# Mutating a minibinder against a Sigma-70 family sigma factor

The target is an RNA polymerase sigma factor of the Sigma-70 family, from Bacillaceae.

Target sequence: MVEVKKQPFNDVLKEYDRIIYHLIHRLGIRDPYREFYQEGVIALWKAYETYDEDKGGKFSTYAYFRIEKALLSSIRDQNRRQEKEEKYKQIMFTFENLVTTDEYDLIDMYTLEKIKAALSEKQLIWFTSFVLNDLSVKEIAENEGVTVDAVKNWARLAKPKIRKLLHVN

Starting minibinder sequence: MSRREEREERERKVRFAFFSIIIWVRMLLDEDVDDEEFEELADVLFEAVRLLRENGLEEAAERVAAAVEEKLRRLREARR

The predicted pose of the binder on its target:
Amino acid sequence: MVEVKKQPFNDVLKEYDRIIYHLIHRLGIRDPYREFYQEGVIALWKAYETYDEDKGGKFSTYAYFRIEKALLSSIRDQNRRQEKEEKYKQIMFTFENLVTTDEYDLIDMYTLEKIKAALSEKQLIWFTSFVLNDLSVKEIAENEGVTVDAVKNWARLAKPKIRKLLHVN
Amino acid sequence: MSRREEREERERKVRFAFFSIIIWVRMLLDEDVDDEEFEELADVLFEAVRLLRENGLEEAAERVAAAVEEKLRRLREARR
């Protein structure tokens, strides 16, 4: 059993804020005024409030996912145009028909842990960015400082591993 | 198995089914999916819908099935 809920948030922040710094560095974020750090802290606090150990998975994995999504959303808000938002809404229409609640409540942490364990670091970046956070391959390449072809290769290698893990028993 | 353990396992299977559907739908948005891979993904989506039905979520399963069918129709049209 994870003891996160027995700690005040200030102690949780001290223990887990390295995730925020790690993601800021990985995503190439320039954060001179700590605005992205503050968004990361908000996301960590929301993870702390909503974490349910009975749904499976580790708090660190749950927190990492929520912080990453918040930082990527903040980057997208700075860089996005309305026209991309309209395309995004059309794609999300199908998603909204499948899910009417916060999508984090539908994440199966047991399966997410298995995916994390099976994928290489780069394949996992593709999975979380493209599959879980709705980033385009071009956006992922820009964020990670690599070519589009590199990201496509990560996707190609990740898909058969994910298919194997999602086989219904 | 206790009643609590049975409920928890059913809830986990349901979360697995929804999570799988989300992952599969998002993978269909990959522009490099060829026609064979597209149809394989579509078939797996309906297997996940069946898991929802088997775990007592018939109304949700029907909504999901309808949404999946509509999404597949639109994607097939776009792949020309």
């Amino acid at each position: 059993m994870v003891e996160v809920k027995k700690q005040p948030f200030n102690d949780v922040l001290k223990e887990y804020d390295r995730i925020i710094y790690h993601l800021i560095h990985r995503l190439g974020i320039r954060d001179p005024y700590r605005e992205f750090y503050q968004e990361g802290v908000i996301a960590l606090w929301k993870a702390y409030e909503t974490y349910d150990e009975d749904k499976g998975g580790k708090f660190s994995t749950y927190a990492y996912f929520r912080i990453e999504k918040a930082l990527l959303s903040s980057i997208r808000d700075q860089n996005r145009r309305q026209e991309k938002e309209e395309k995004y809404k059309q794609i999300m229409f199908t998603f909204e028909n499948l899910v009417t609640t916060d999508e984090y409540d539908l994440i199966d942490m047991y399966t997410l842990e298995k995916i994390k364990a099976a994928l290489s670091e780069k394949q996992l970046i593709w999975f979380t960015s493209f599959v879980l956070n709705d980033l385009s391959v071009k956006e992922i390449a820009e964020n990670e400082g690599v070519t589009v072809d590199a990201v496509k290769n990560w996707a190609r290698l990740a898909k058969p591993k994910i298919r194997k893990l999602l086989h219904v028993n | 198995m206790s009643r609590r353990e049975e409920r928890e396992e059913r809830e986990r299977k349901v979360r697995f089914a929804f999570f799988s559907i989300i992952i599969w739908v998002r993978m269909l948005l990959d522009e490099d999916v060829d026609d064979e891979e597209f149809e394989e993904l579509a078939d797996v989506l309906f297997e996940a819908v069946r898991l929802l039905r088997e775990n007592g979520l018939e109304e949700a399963a029907e909504r999901v099935a309808a949404a999946v069918e509509e999404k597949l129709r639109r994607l097939r049209e776009a792949r020309r």

All structures and outcomes described here are computed rather than measured, with each design judged at its predicted interface with the target.

## F19N

The mutation F19N, in helix 1, gives a far poorer predicted binder than the starting design. The binder's F19 lies among target residues I107, D108, T111, L112 and L132. With asparagine there, the binder cannot be placed on the target reliably, so there are no new contacts to interpret. A small polar amide probably cannot replace an aromatic ring in this largely hydrophobic site. The starting design is kept.

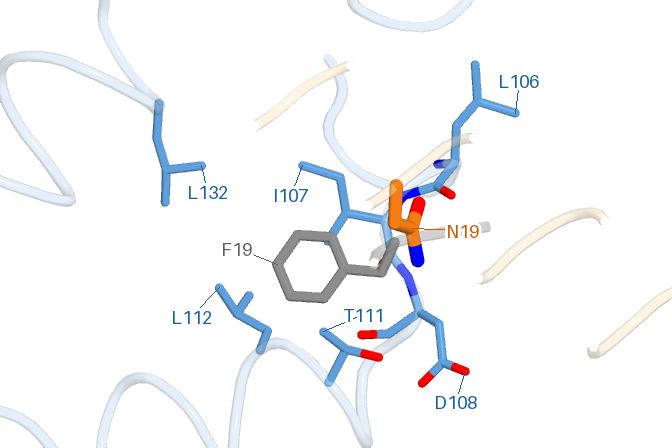
F19N beside target residues I107, D108, T111, L112 and L132, with the old side chain in gray, the new one in orange and the target's residues in blue. In every panel, a dashed line is a polar contact in that particular model; some don't hold up in repeat predictions, and the text doesn't count them.

## I22R + L57R + A78V

With I22R + L57R + A78V, the modelled interaction gets much stronger. In helix 1, I22 rested against the target's V99 and L106. The longer R22 lies along the target's F95 and Y104 and donates a hydrogen bond to the backbone of L132. In helix 3, A78 had no consistent partner, whereas V78 meets the target's K87 and Y88. The loop residue R57 only grazes the target's E103 and L106.

Arginine may suit position 22 because it can lie against aromatic rings while its tip reaches a carbonyl, and valine adds nonpolar surface at 78. The mutations arrive together, however, so none can be credited alone. All three are carried forward in the best design so far.

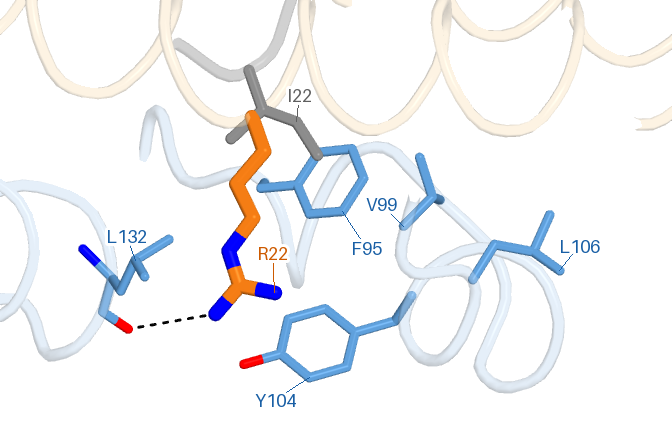
I22R with target residues F95, V99, Y104, L106 and L132.

## F16Y + R22F + V33Q

The combination F16Y + R22F + V33Q is expected to hurt badly. The binder's F16 sat against the target's T111 and L166, while Y16 instead forms a hydrogen bond to the L166 backbone. F22 touches the target's M92, V131 and L132 but lacks arginine's hydrogen bond, and loop position 33 trades a glancing contact with the target's K159 for another with K84. The whole binder shifts, and its R63, R74 and L75 lose contacts in helix 3. The cause cannot be assigned to a single mutation, and none is kept.

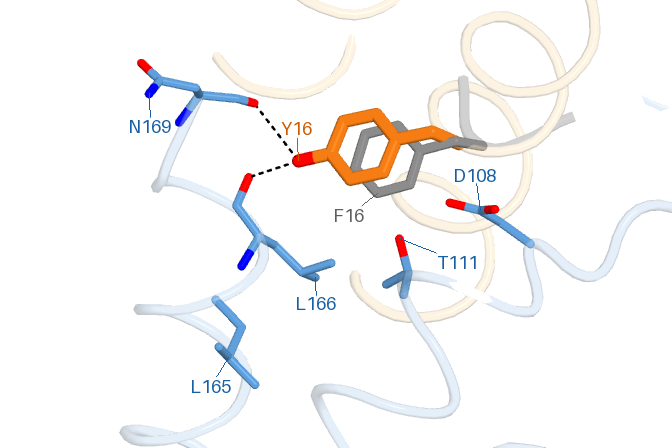
F16Y with target residues D108, T111, L165, L166 and N169, the old binder overlaid on the new pose.

## R22F + R74F + L75Y

By the model, R22F + R74F + L75Y is less likely to bind than the best design so far. F22 stays beside the target's F95, Y104 and L132, without the backbone hydrogen bond. In helix 3, R74 had touched the target's I91, and L75 had nestled among Y88, I91 and F93. Neither aromatic replacement keeps a consistent contact, so larger hydrophobic surfaces do not automatically mean better packing. The mutant is set aside.

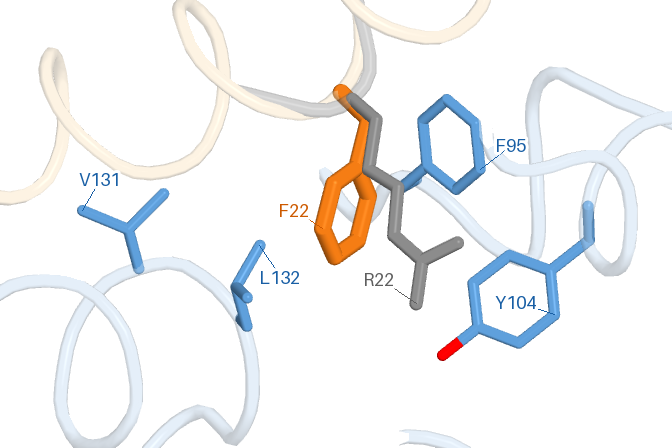
R22F with target residues F95, Y104, V131 and L132.

## F16Q

On its own, F16Q is predicted to be very harmful. The binder's ring had covered the target's T111 and L166, whereas glutamine only brushes D108 and T111. The likely cost is lost nonpolar packing. This fits the earlier mutant containing F16Y, in which a more polar side chain also gave up that packing. F16 stays.

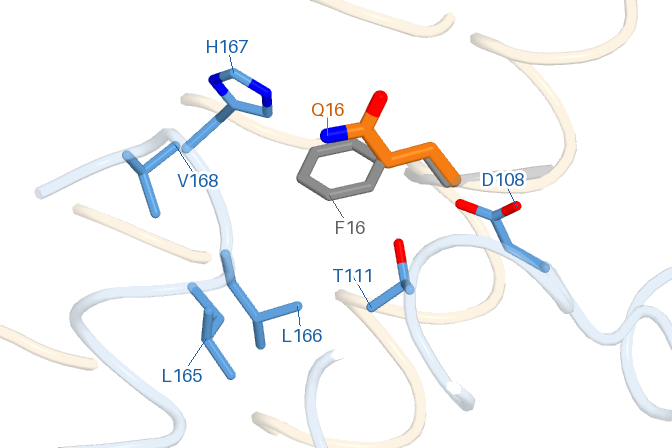
F16Q with target residues D108, T111 and L165 to V168.

## R26K

The modelled interaction gets weaker with R26K, in helix 1. The binder's R26 lies against the target's F130, V131 and D134, forms a salt bridge with D134, and donates hydrogen bonds to the backbone of F130 and L135. Lysine retains the salt bridge and the contact with F130 and V131, but not the backbone bonds. Charge alone therefore seems insufficient: arginine's broad guanidinium group can serve acceptors spread too widely for lysine's amine. R26 is retained.

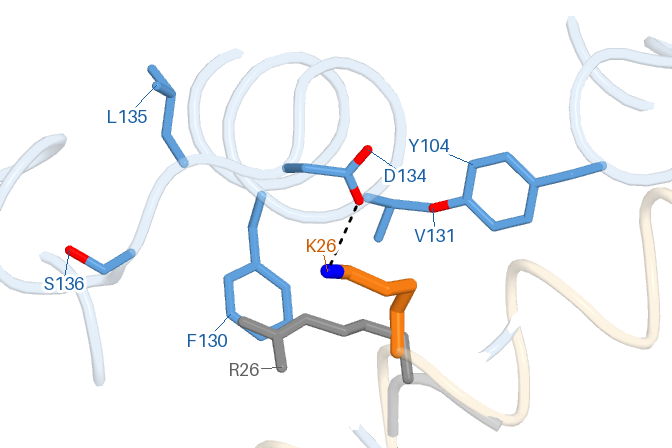
R26K with target residues F130, V131, D134 and L135.

## R12H + R22L + R74I

The mutant R12H + R22L + R74I is a much poorer predicted binder. In helix 1, H12 gains a hydrogen bond to the target's D108 and contact with Y110, where R12 had no lasting partner. But L22 loses arginine's hold on the target's F95, Y104 and L132, and position 74 moves from the target's I91 to K87. The salt bridge from the binder's R63 to the target's E103 also disappears. These losses apparently outweigh the gains, though their separate shares are unknown. The best design so far is unchanged.

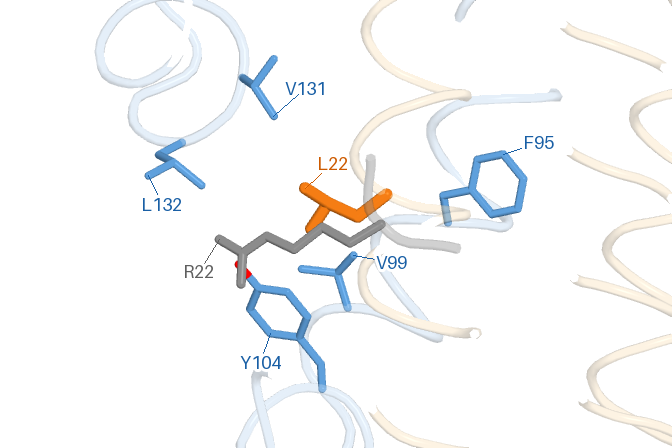
R22L with target residues F95, V99, Y104, V131 and L132.

## F18P + R22M + V25F

Changing helix 1 by F18P + R22M + V25F makes binding far less likely, by the model. The binder's F18 spanned the target's F95, V99, E103 and L106, while proline reaches only Y104. M22 makes just faint contact with the target's F95, V131 and L132, and position 25 moves from the target's F93 and T94 to F95. The binder repositions, and its F16 leaves the target's T111 and L166.

Proline is a plausible culprit, since it removes a large ring and lacks the backbone NH that a helix uses for hydrogen bonding. It is not tested alone, however, and all three mutations are dropped.

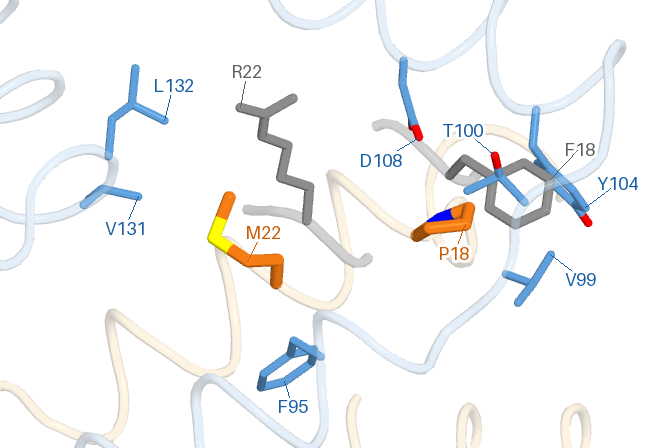
F18P and R22M with target residues F95, V99, Y104, V131 and L132.

## R63H

R63H, in helix 3, greatly weakens the modelled interaction. The binder's R63 formed a salt bridge with the target's E103 and a hydrogen bond to the backbone of L98. Histidine, shorter and mostly uncharged, simply rests against L98. The binder settles differently, with its R74 leaving the target's I91 and its L75 leaving Y88 and I91. This suggests that R63 helps hold helix 3 in place, with effects several turns away. The arginine stays.

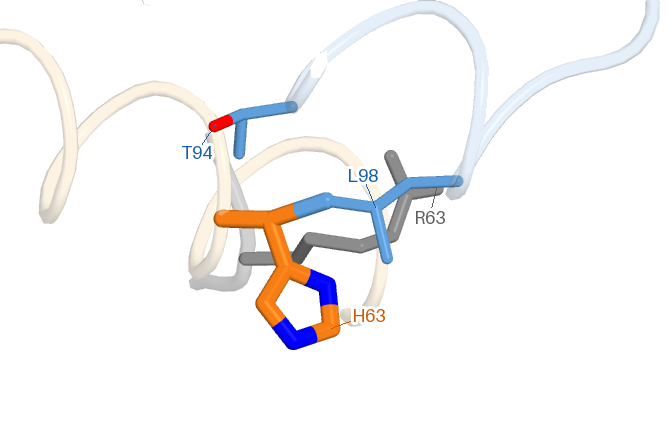
R63H with target residues T94 and L98, the old binder overlaid on the new pose.

## S20V + V25T + V68L

Together, S20V + V25T + V68L are predicted to be harmless, with no clear benefit. In helix 1, V20 meets the target's L166 and V168, where serine only skimmed L166. T25 keeps the target's F93 and exchanges T94 for L98. In helix 3, L68 touches the target's F93 and L98, just as valine did.

Gains and losses elsewhere may cancel: the binder's F19, for example, gains the target's I115 and L166 but loses L132. The binder's R22 also loses its hydrogen bond to L132, which cautions against treating that bond as essential. The mutations are not carried forward.

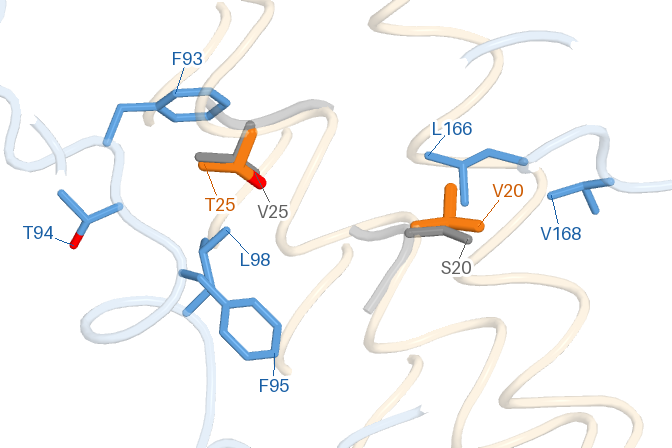
V25T and S20V with target residues F93, T94, L98, L166 and V168.

## R74G

R74G is expected to hurt. The binder's R74 leaned on the target's I91, which glycine can hardly reach. Arginine's long hydrocarbon stem can serve as a packing surface even without a charged partner. Glycine also favors helices poorly, so a looser end to helix 3 may add to the cost. R74 is kept.

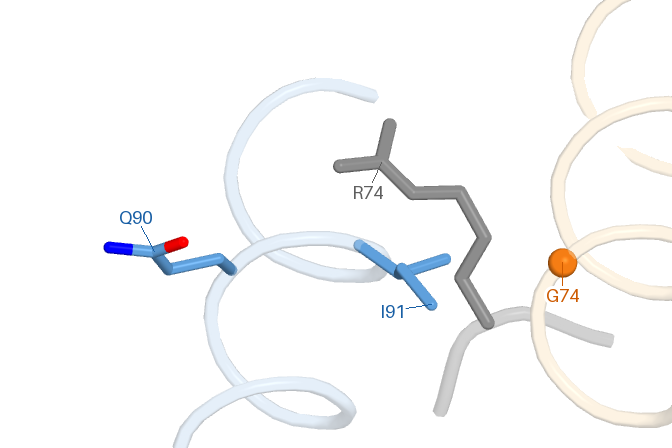
R74G with target residues Q90 and I91.

## E31M

The loop mutation E31M produces a far poorer predicted binder. The binder's E31 touched the target's Y88, and methionine keeps that contact while adding K84 and E85. The contacts do not explain the result. Losing a negative charge near the target's basic residues might matter, but that is conjecture. The glutamate remains.

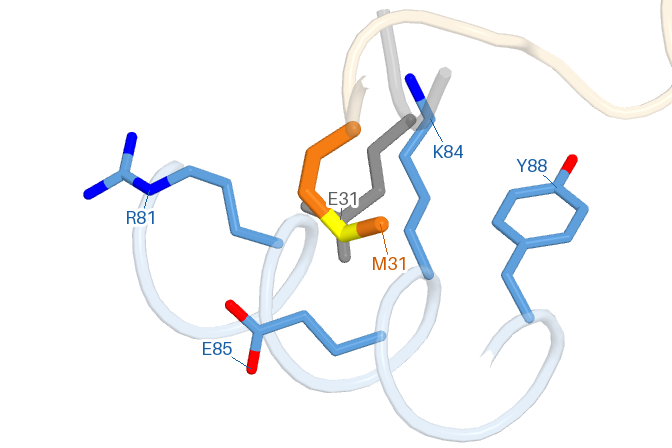
E31M with target residues R81, K84, E85 and Y88.

## I21W

With I21W, in helix 1, the modelled interaction gets much weaker. Isoleucine touched the target's F95, while tryptophan spreads over I91, T94, F95 and L98. The binder shifts, its F18 loses the target's L106, and its D32 and R63 lose their salt bridges to the target's K152 and E103. The bulky indole probably finds room only by displacing the surrounding interface. I21 is retained.

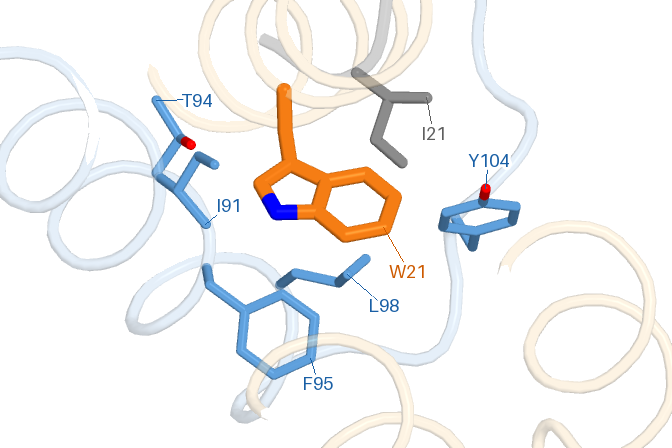
I21W with target residues I91, T94, F95, L98 and Y104, the old binder overlaid on the new pose.

## R15K

R15K, in helix 1, is predicted to be harmful. Arginine lay against the target's L106 and D108, and lysine keeps both while adding I107. With the charge also preserved, the contacts offer no clear reason for the decline. The best design so far keeps R15.

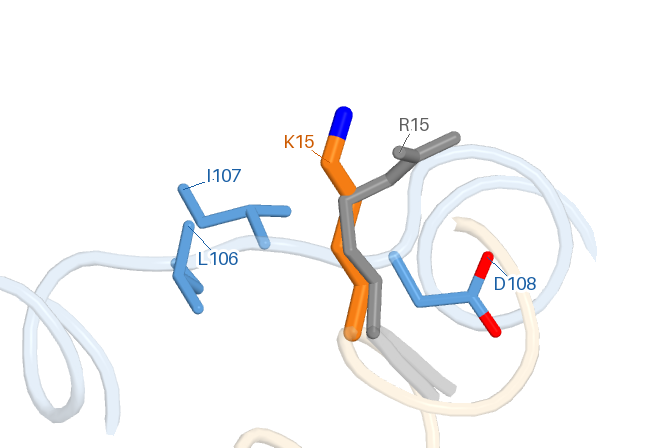
R15K with target residues L106, I107 and D108.

## V44L

V44L, in helix 2, gives a better predicted binder. Valine had no consistent contact with the target, whereas the longer leucine just reaches its R163 and H167. Elsewhere, the binder's R15 gains contact with the target's I107, and its R26 adds a hydrogen bond to the backbone of the target's D134. Leucine's own contacts are light, so the benefit may come partly from a subtle change in how the binder sits. V44L is carried forward.

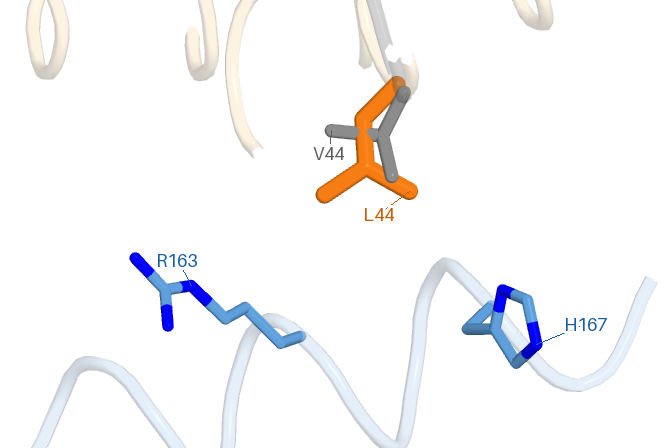
V44L with target residues R163 and H167.

## I22R + V44L + L57R + A78V

The best design overall carries I22R + V44L + L57R + A78V. It is a far better predicted binder than the starting design, and its interface is modelled with confidence.

Final sequence: MSRREEREERERKVRFAFFSIRIWVRMLLDEDVDDEEFEELADLLFEAVRLLRENGREEAAERVAAAVEEKLRRLREVRR

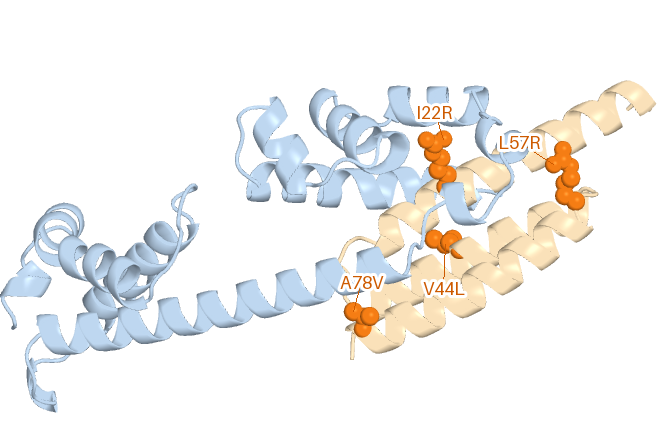
The final complex, with the target in pale blue, the binder in pale orange and the side chains that differ from the start as orange spheres.

## What the target wants from a binder

The predictions favor a hydrophobic face on helix 1 as the core of the interface. Phenylalanine suits binder position 16, against the target's T111 and L166, and position 19, against L112 and L132. The binder's F18 and I21 meet the target's F95, while its I23 and W24, never varied here, reach the target's L166.

Around this core, the model prefers arginine at binder position 26, for the target's D134 and nearby backbone, at 63, for E103 and the L98 backbone, and at 15, beside D108. Arginine also appears favored at 22, although that evidence comes entirely from combined mutations.

In helix 3, the binder's R74, L75 and V78 provide packing across the target's Y88 and I91 patch. Acidic binder residues D30, D32, E37 and E40 complement the target's K152, K159 and R163. Glutamate is preferred over methionine at binder position 31, and leucine over valine at 44.

The predictions argue against polar amides at 16 or 19, lysine at 15 or 26, tryptophan at 21, histidine at 63, glycine at 74 and probably proline at 18. They favor side chains that fit the existing arrangement, since every mutant that shifts the binder on the target is a much poorer predicted binder, whatever new contacts it makes.